Editing a nanobody against the Alba protein

The target was Alba, a DNA/RNA-binding protein. The site was a mostly helical surface, with a hydrophobic patch bordered by polar and charged side chains.

Target sequence: MAQAIPDVTENANKPNTQQKPKDRDNFIYIGKKPTMSYVLAVMTQIQGGATDLHIKARGKNISRAVDVAEVVRNRFAQDMSRRISIDTETVEDKAKNKLNVSTIDIRLTK

Starting nanobody: QVQLQESGGGLVQPGGSLRLSCAASGFTISNSTMNWVRQAPGEGREWVSSIEVSEGKTYYADSVKGRFTIARDNVKNTLYLLMDSLKSDDTAVYYCARLDSSLSGSGNPSISWGQGTQVTVSS

The predicted pose of the binder on its target:
């Protein structure tokens, strides 16, 4: 999930997307890495010309996604606006139970 | 003009050590977030480590924690990566990168990249 990279089964510990192309250039999926690694990834997209990009996360990674977006906006790309969407997504855990998880999509635009 | 020049790469056996340097000119690193990023043959760039230079706060990828140390010398305007216990998986071109802190919003946010230095860990 996460947006993410459409794998067949989504894990609550990872960002995810359904039905969408995996690894879209303007989507950054927040996982377990430190905040700064994602900040660098976002800034790399901006340097490459991105004016519209999405920082996506689910579950416990949502806090990190907010941190990433706010570091980018406050320190490195102060001219970008943000728009936030939240939603619920159904995923399977390791025991194949269906679980609802919260998701966030933070859209940064110039 | 902003320039970053890496040095200190080379061929080393597994378990060995290297120190990479990144000499910066055209800006003062003391106000920047400085980074090391590596790229192995045929792979994308992998973030290795960062330092918020003014506060000295450091960050490491899980793959290098406990083996690599990021450091800086503000007087020499130089960033370092001290690499210990090197493994074959560490073979890559290592790039120094600056994240520009735009406090006024006056310029475009940017990343400045060095040319890279090759590290080869081979048995």
């Amino acid at each position: 999930m996460a947006q993410a990279i459409p794998d067949v089964t989504e894990n609550a510990n990872k960002p995810n997307t359904q039905q969408k192309p995996k690894d879209r250039d303007n989507f950054i999926y927040i996982g377990k890495k430190p905040t700064m690694s994602y900040v660098l990834a976002v800034m790399t997209q901006i340097q490459g010309g991105a004016t519209d990009l999405h920082i996506k996360a689910r579950g416990k990674n949502i806090s990190r996604a907010v941190d990433v977006a706010e570091v980018v906006r406050n320190r490195f790309a102060q001219d970008m606006s943000r728009r936030i969407s939240i939603d619920t997504e159904t995923v399977e855990d390791k025991a194949k139970n269906k679980l609802n998880v919260s998701t966030i999509d933070i859209r940064l635009t110039k | 003009q902003v320039q970053l020049q890496e040095s200190g790469g080379g061929l080393v056996q597994p378990g060995g050590s290297l120190r990479l340097s990144c000499a910066a000119s055209g800006f003062t690193i003391s106000n920047s977030t400085m980074n090391w990023v590596r790229q192995a043959p045929g792979e994308g760039r992998e973030w290795v480590s960062s330092i918020e230079v003014s506060e000295g706060k450091t960050y490491y990828a899980d793959s290098v924690k406990g083996r690599f140390t990021i450091a800086r010398d503000n007087v020499k305007n130089t960033l370092y990566l001290l690499m210990d216990s090197l493994k074959s998986d560490d073979t890559a071109v290592y790039y120094c990168a600056r994240l520009d802190s735009s406090l006024s919003g006056s310029g475009n946010p940017s990343i400045s990249w060095g040319q890279g230095t090759q590290v080869t860990v081979s048995s």

Every structure here was modelled, and each effect on binding was a computational judgment drawn from how a structure predictor rated the interface, with nothing measured. Numbering runs sequentially along each chain, without an antibody scheme.

At the start, the nanobody's T33 (CDR1) lay against target F76. In CDR2, S50 and Y59 met target M36, and E52 formed a salt bridge with target R75. In CDR3, L99 covered target L40, M43 and F76, while I111 met target M43, T44 and Q47. From the framework, W47 rested on target P34 and S37, and W113 hydrogen-bonded to target Q47. Each candidate was made from the best design so far, called the parent sequence.

1. The first candidate combined Y59→V in CDR2 with P109→V in CDR3. The tyrosine had rested on target M36, while the proline had no steady contact. The pair ranked lower than the parent sequence and could not be placed confidently on Alba, so neither edit could be singled out.

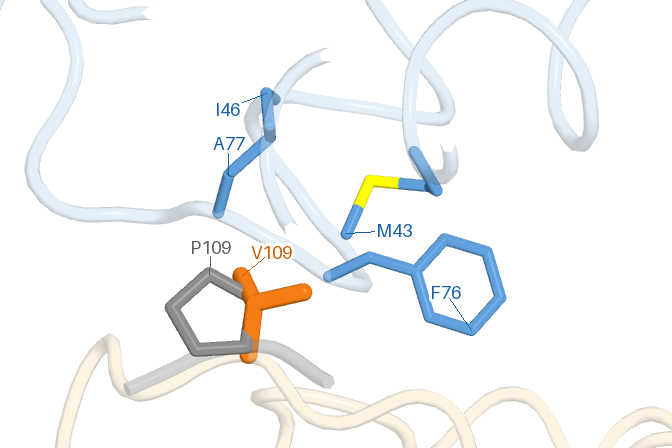
P109→V overlaid on the parent sequence's pose, with the old side chain in gray, the new in orange, and target M43, I46, F76 and A77 in blue. Only one of the repeated predictions is pictured each time, with dashes for its possible hydrogen bonds; a bond that most other predictions lack is treated as absent in the text.

2. E52→N replaced the salt-bridge partner of target R75, and S102→E changed a CDR3 serine with no lasting contact. Together they were predicted to impair binding. No reliable pose emerged. Neutral asparagine cannot form a salt bridge, a plausible cause, although the added glutamate may also have mattered.

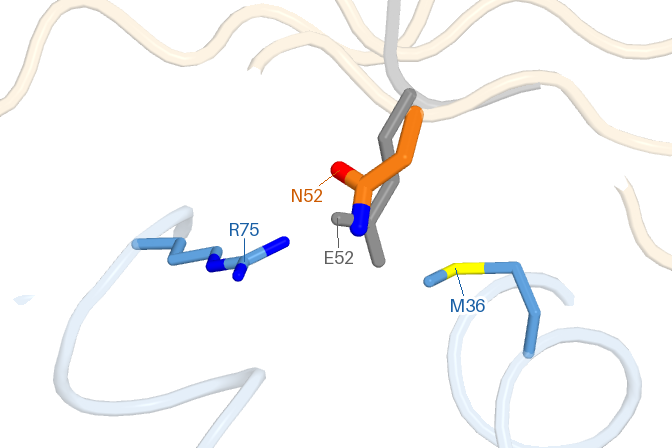
E52→N overlaid on the parent sequence's pose, beside target M36 and R75.

3. L99→I and S110→R both fell in CDR3, where the leucine covered target L40, M43 and F76 and the serine grazed target M43. This candidate underperformed in silico, and its placement was uncertain. Isoleucine branches closer to the backbone and may have fitted the patch poorly, but the bulky arginine was also a suspect.

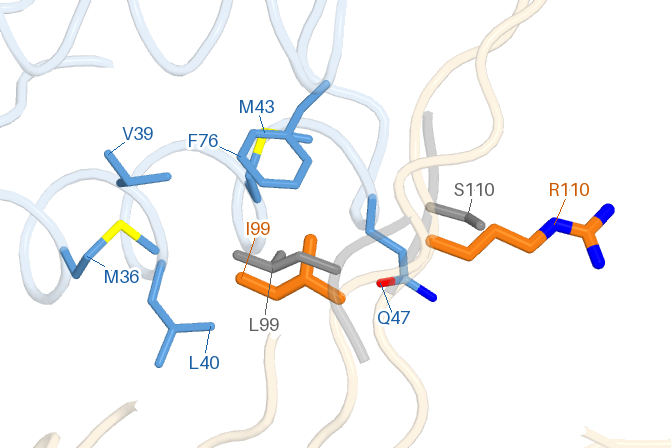
L99→I and S110→R with target M36, V39, L40, M43, Q47 and F76.

4. S54→K put a long, positive side chain at a CDR2 position with no steady target contact. The edit was predicted to be tolerated, with no real gain, and was not kept. The pose shifted and binder I111 reached target L40, but the lysine found no partner, probably explaining its small effect.

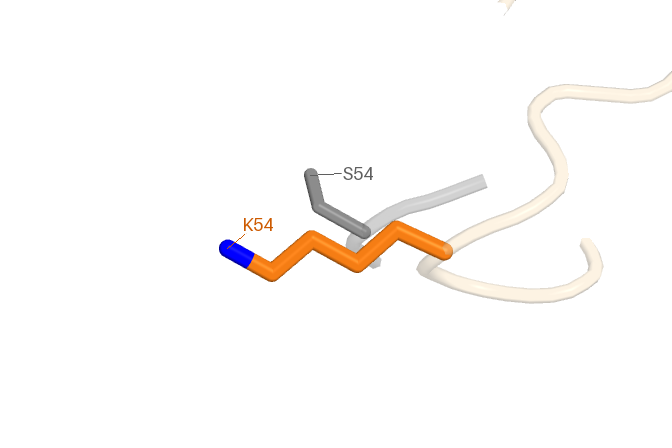
S54→K, with no target residue near enough to draw.

5. D100→I and S101→Y introduced larger, more hydrophobic side chains into CDR3. Both old residues had brushed target F76, and the serine also target R75. The candidate ranked far lower. With no trustworthy pose, crowding next to binder L99 was only one possible explanation.

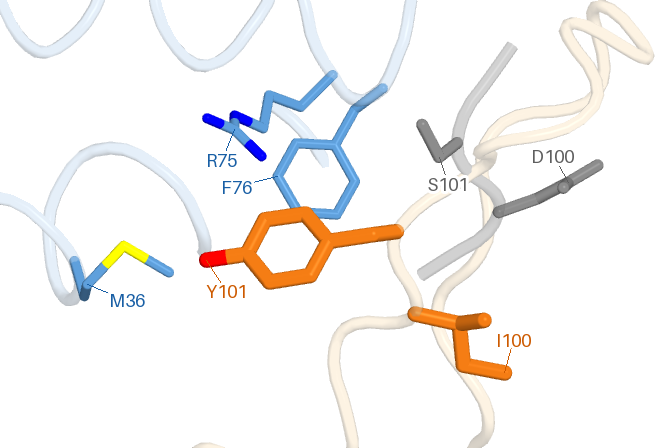
D100→I and S101→Y near target M36, R75 and F76.

6. D100→P came with I111→V. The aspartate had skimmed target F76; the isoleucine had touched target M43, T44 and Q47, with a backbone hydrogen bond to the last. The ranking hardly moved, and the parent sequence stayed. In a shifted pose, the proline grazed target R75 and F76, the valine met target L40 and M43 and kept the hydrogen bond, and binder S110 reached target Q47. Gains and losses may have cancelled.

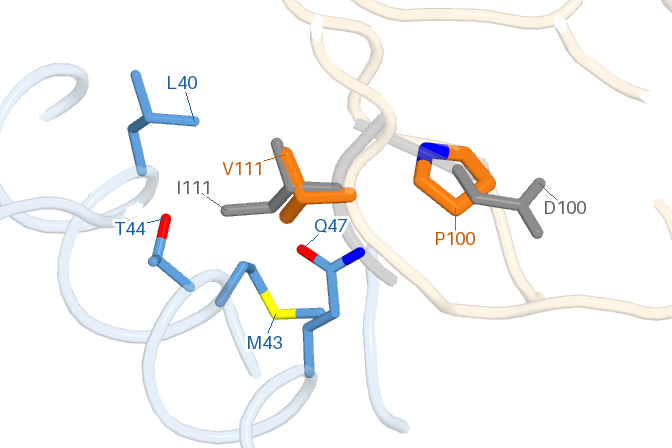
I111→V and D100→P with target L40, M43, T44 and Q47, the old binder overlaid on the new pose.

7. Y59→A removed the aromatic ring that lay against target M36. This candidate performed about as well in silico as the parent sequence and was not adopted. Alanine only brushed target P34, so the ring appeared dispensable.

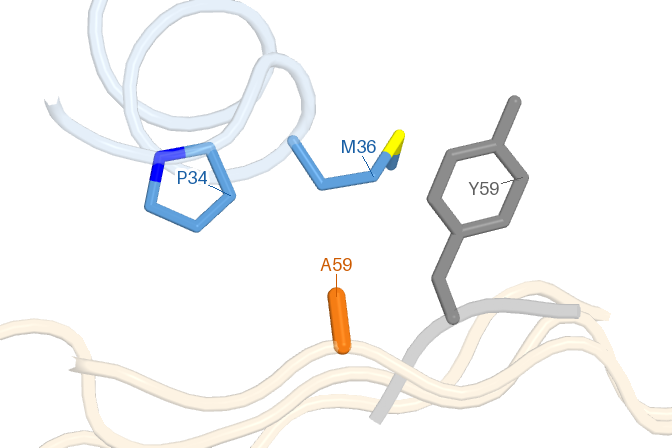
Y59→A beside target P34 and M36.

8. S101→D changed the serine that grazed target R75 and F76, while I111→V shortened the side chain on target M43, T44 and Q47. The result ranked level with the parent sequence, which was retained. As the pose shifted, the aspartate formed a salt bridge with target R75 and binder Y59 reached target P34. The valine met target L40 and M43, keeping its backbone bond to Q47. The cost of stripping water from the charges may have offset the new bridge.

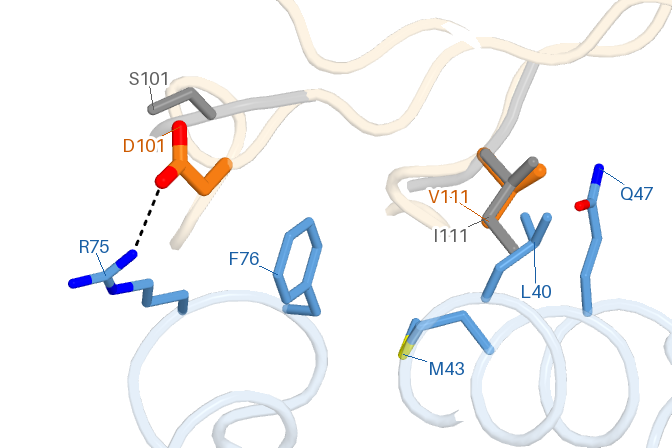
I111→V and S101→D with target L40, M43, Q47, R75 and F76, the old binder overlaid on the new pose.

9. E52→A, made alone, removed the carboxylate paired with target R75. It was predicted to be damaging, and no dependable pose was found. This isolated position 52 and suggested that its salt bridge helped anchor CDR2.

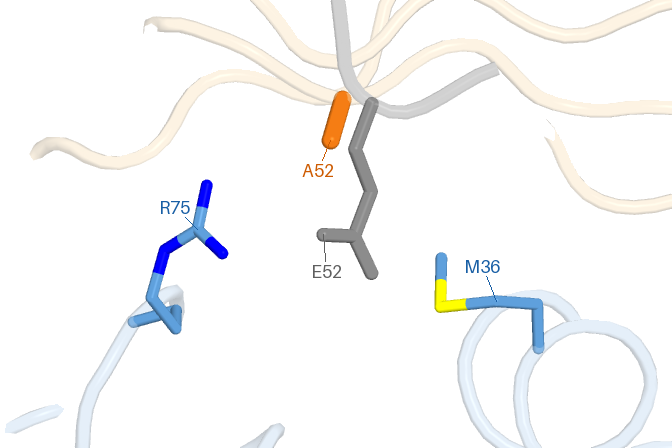
E52→A beside target M36 and R75.

10. T33→I changed the CDR1 threonine lying on target F76, and D100→G removed a side chain that just reached the same ring. The candidate outperformed the parent sequence in silico, and both edits were carried forward. Isoleucine spanned target M36 and F76, glycine still grazed F76, and binder Y59 gained target P34. Wider hydrophobic coverage was a likely reason, though glycine's flexibility could have contributed.

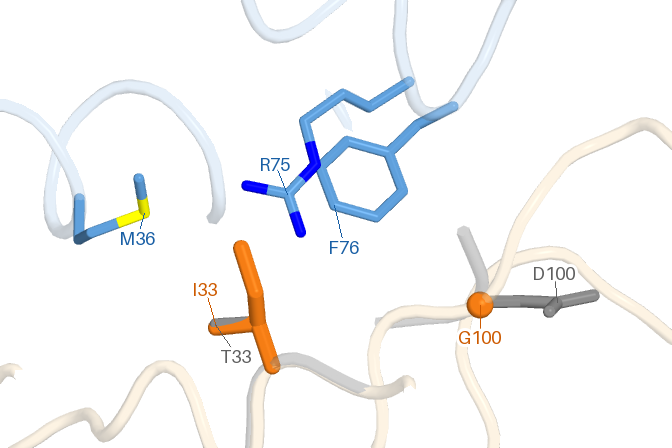
T33→I and D100→G with target M36, R75 and F76, the old binder overlaid on the new pose.

11. S101→D and S110→K placed opposite charges in CDR3. The first serine had lightly touched target R75 and F76; the second now had no steady contact. The edits were predicted to be tolerated but were not kept. The aspartate paired with target R75, while the lysine lay along target M43 and hydrogen-bonded to the backbone of target F76. These added contacts did not explain the unchanged ranking.

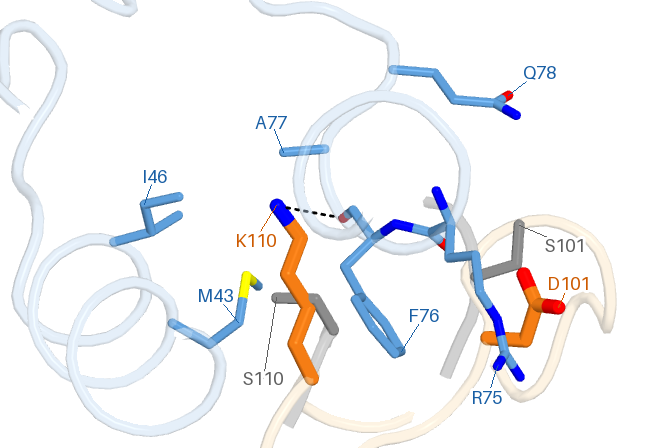
S110→K and S101→D with target M43, I46, R75, F76, A77 and Q78.

12. N35→W enlarged a CDR1 residue resting on target L40, and P109→N replaced a proline with no regular partner. Together they were predicted to impair binding severely. Tryptophan kept target L40 and hydrogen-bonded to the backbone of target M36; asparagine touched target F76 and bonded to its backbone. Binder S110 gained target Q47, while binder Y59 lost target P34. The contacts hardly accounted for the drop, which might have reflected crowding or a looser loop.

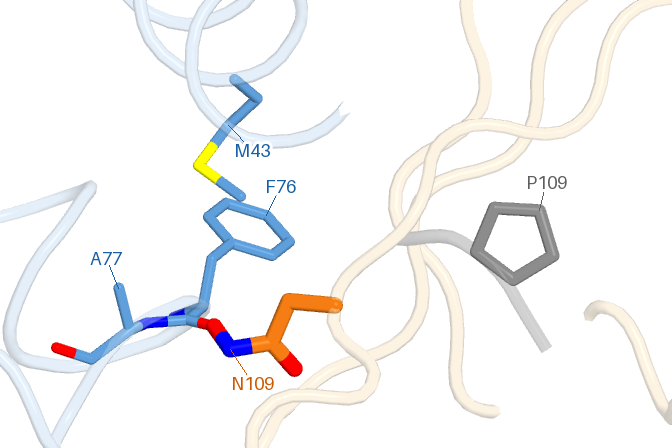
P109→N with target M43, F76 and A77, the old binder overlaid on the new pose.

13. P109→L changed only that proline, which made no steady contact with Alba. The candidate ranked lower, even though leucine reached target M43 and I46. Every candidate lacking the proline had fallen behind, suggesting that its rigid ring held CDR3 in a useful shape.

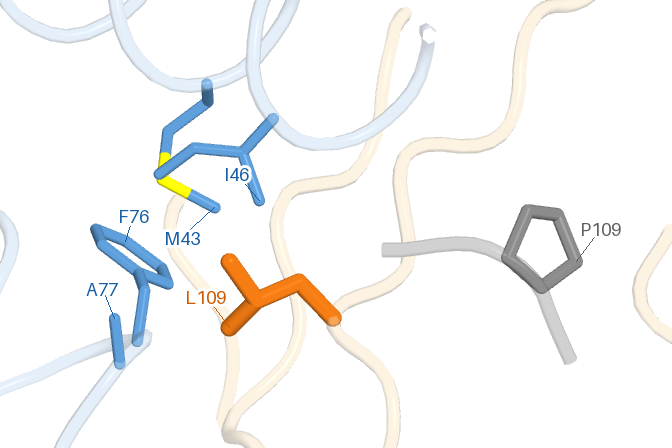
P109→L with target M43, I46, F76 and A77, the old binder overlaid on the new pose.

14. I111→F put an aromatic ring where isoleucine met target M43, T44 and Q47. It underperformed in silico by a wide margin. Phenylalanine touched target L40, M43 and Q47 in a shifted pose, but the backbone hydrogen bond to Q47 was gone. The ring was probably too large to let the backbone approach.

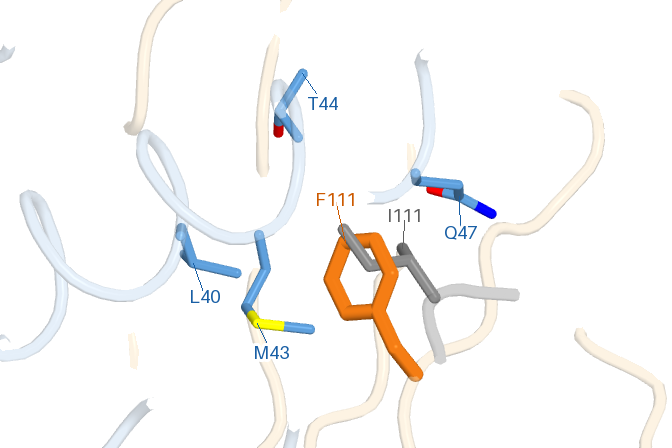
I111→F among target L40, M43, T44 and Q47.

15. E52→S replaced the glutamate that bridged to target R75 and now also touched target M36, while S110→F changed a serine with no lasting contact. The pair was predicted to be highly damaging and gave no convincing pose. Losing the salt bridge again seemed a likely cause, perhaps compounded by the phenylalanine.

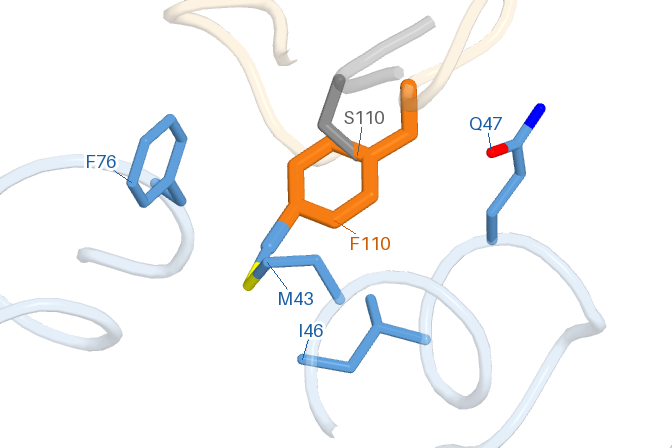
S110→F near target M43, I46, Q47 and F76.

16. I111→V, this time alone, trimmed one carbon from the side chain against target M43, T44 and Q47. The edit was predicted to be advantageous and entered the parent sequence. The pose shifted: valine gave up T44 but kept M43, Q47 and the backbone bond, and binder S110 added its own backbone hydrogen bond to target Q47. The smaller residue may have let the loop settle closer, a benefit perhaps masked earlier by companion edits or the different parent sequence.

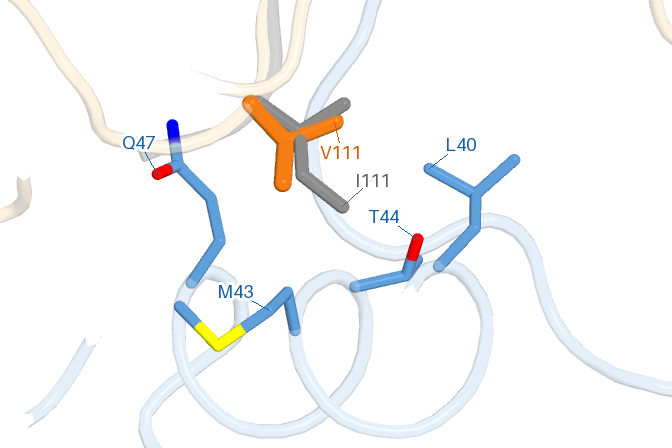
I111→V with target L40, M43, T44 and Q47, the old binder overlaid on the new pose.

17. I33→V shortened the residue spanning target M36 and F76, and L99→M replaced a leucine now touching target M43 and F76. This candidate ranked higher, and both edits were kept. In a shifted pose, valine held the same contacts, methionine reached target M36, V39, L40, M43 and F76, and binder E55 gained a salt bridge to target R75. Flexible, unbranched methionine probably followed the patch more closely, perhaps with room freed by valine, but the edits were not tested apart.

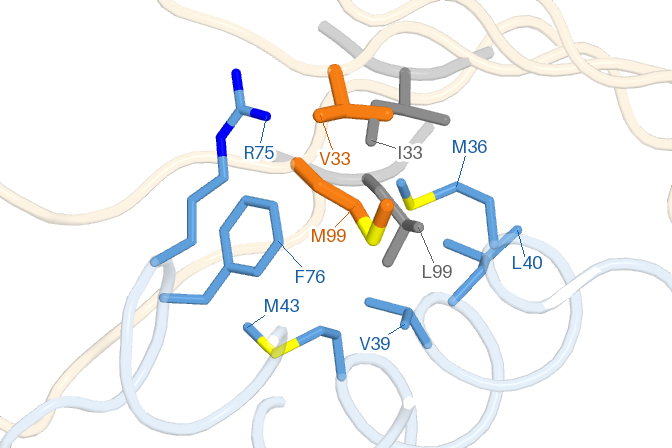
L99→M and I33→V with target M36, V39, L40, M43, R75 and F76.

Candidate 17 was the best overall. With T33→V, L99→M, D100→G and I111→V, it ranked far higher than the start and had a confidently predicted interface.

Final nanobody: QVQLQESGGGLVQPGGSLRLSCAASGFTISNSVMNWVRQAPGEGREWVSSIEVSEGKTYYADSVKGRFTIARDNVKNTLYLLMDSLKSDDTAVYYCARMGSSLSGSGNPSVSWGQGTQVTVSS

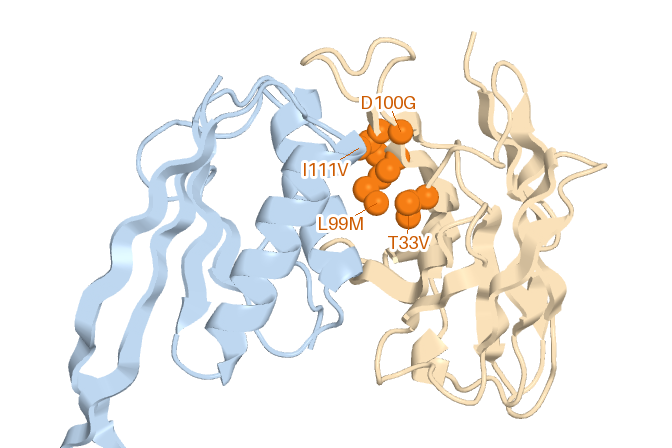
The final complex, with Alba in pale blue, the nanobody in pale orange and side chains that differ from the start as orange spheres.

The predictions favored modestly sized hydrophobic side chains over Alba's helical patch: a flexible methionine at binder position 99, valine or isoleucine at 33 across target M36 and F76, and valine at 111, its backbone bonded to target Q47. They also favored glutamate at binder position 52 facing target R75, joined in the final model by E55. The nanobody's N35, W47, S50 and Y59 completed the interface, although the tyrosine could be cut back to alanine in the starting design.

The same predictions argued against removing binder E52 or P109, or placing an aromatic ring at 111. Bulky replacements at binder positions 35, 100 and 101 also looked risky, though they were tried only in paired edits. Extra contacts alone often brought no predicted gain; the favored designs fitted the hydrophobic patch closely while keeping the polar links to target R75 and Q47.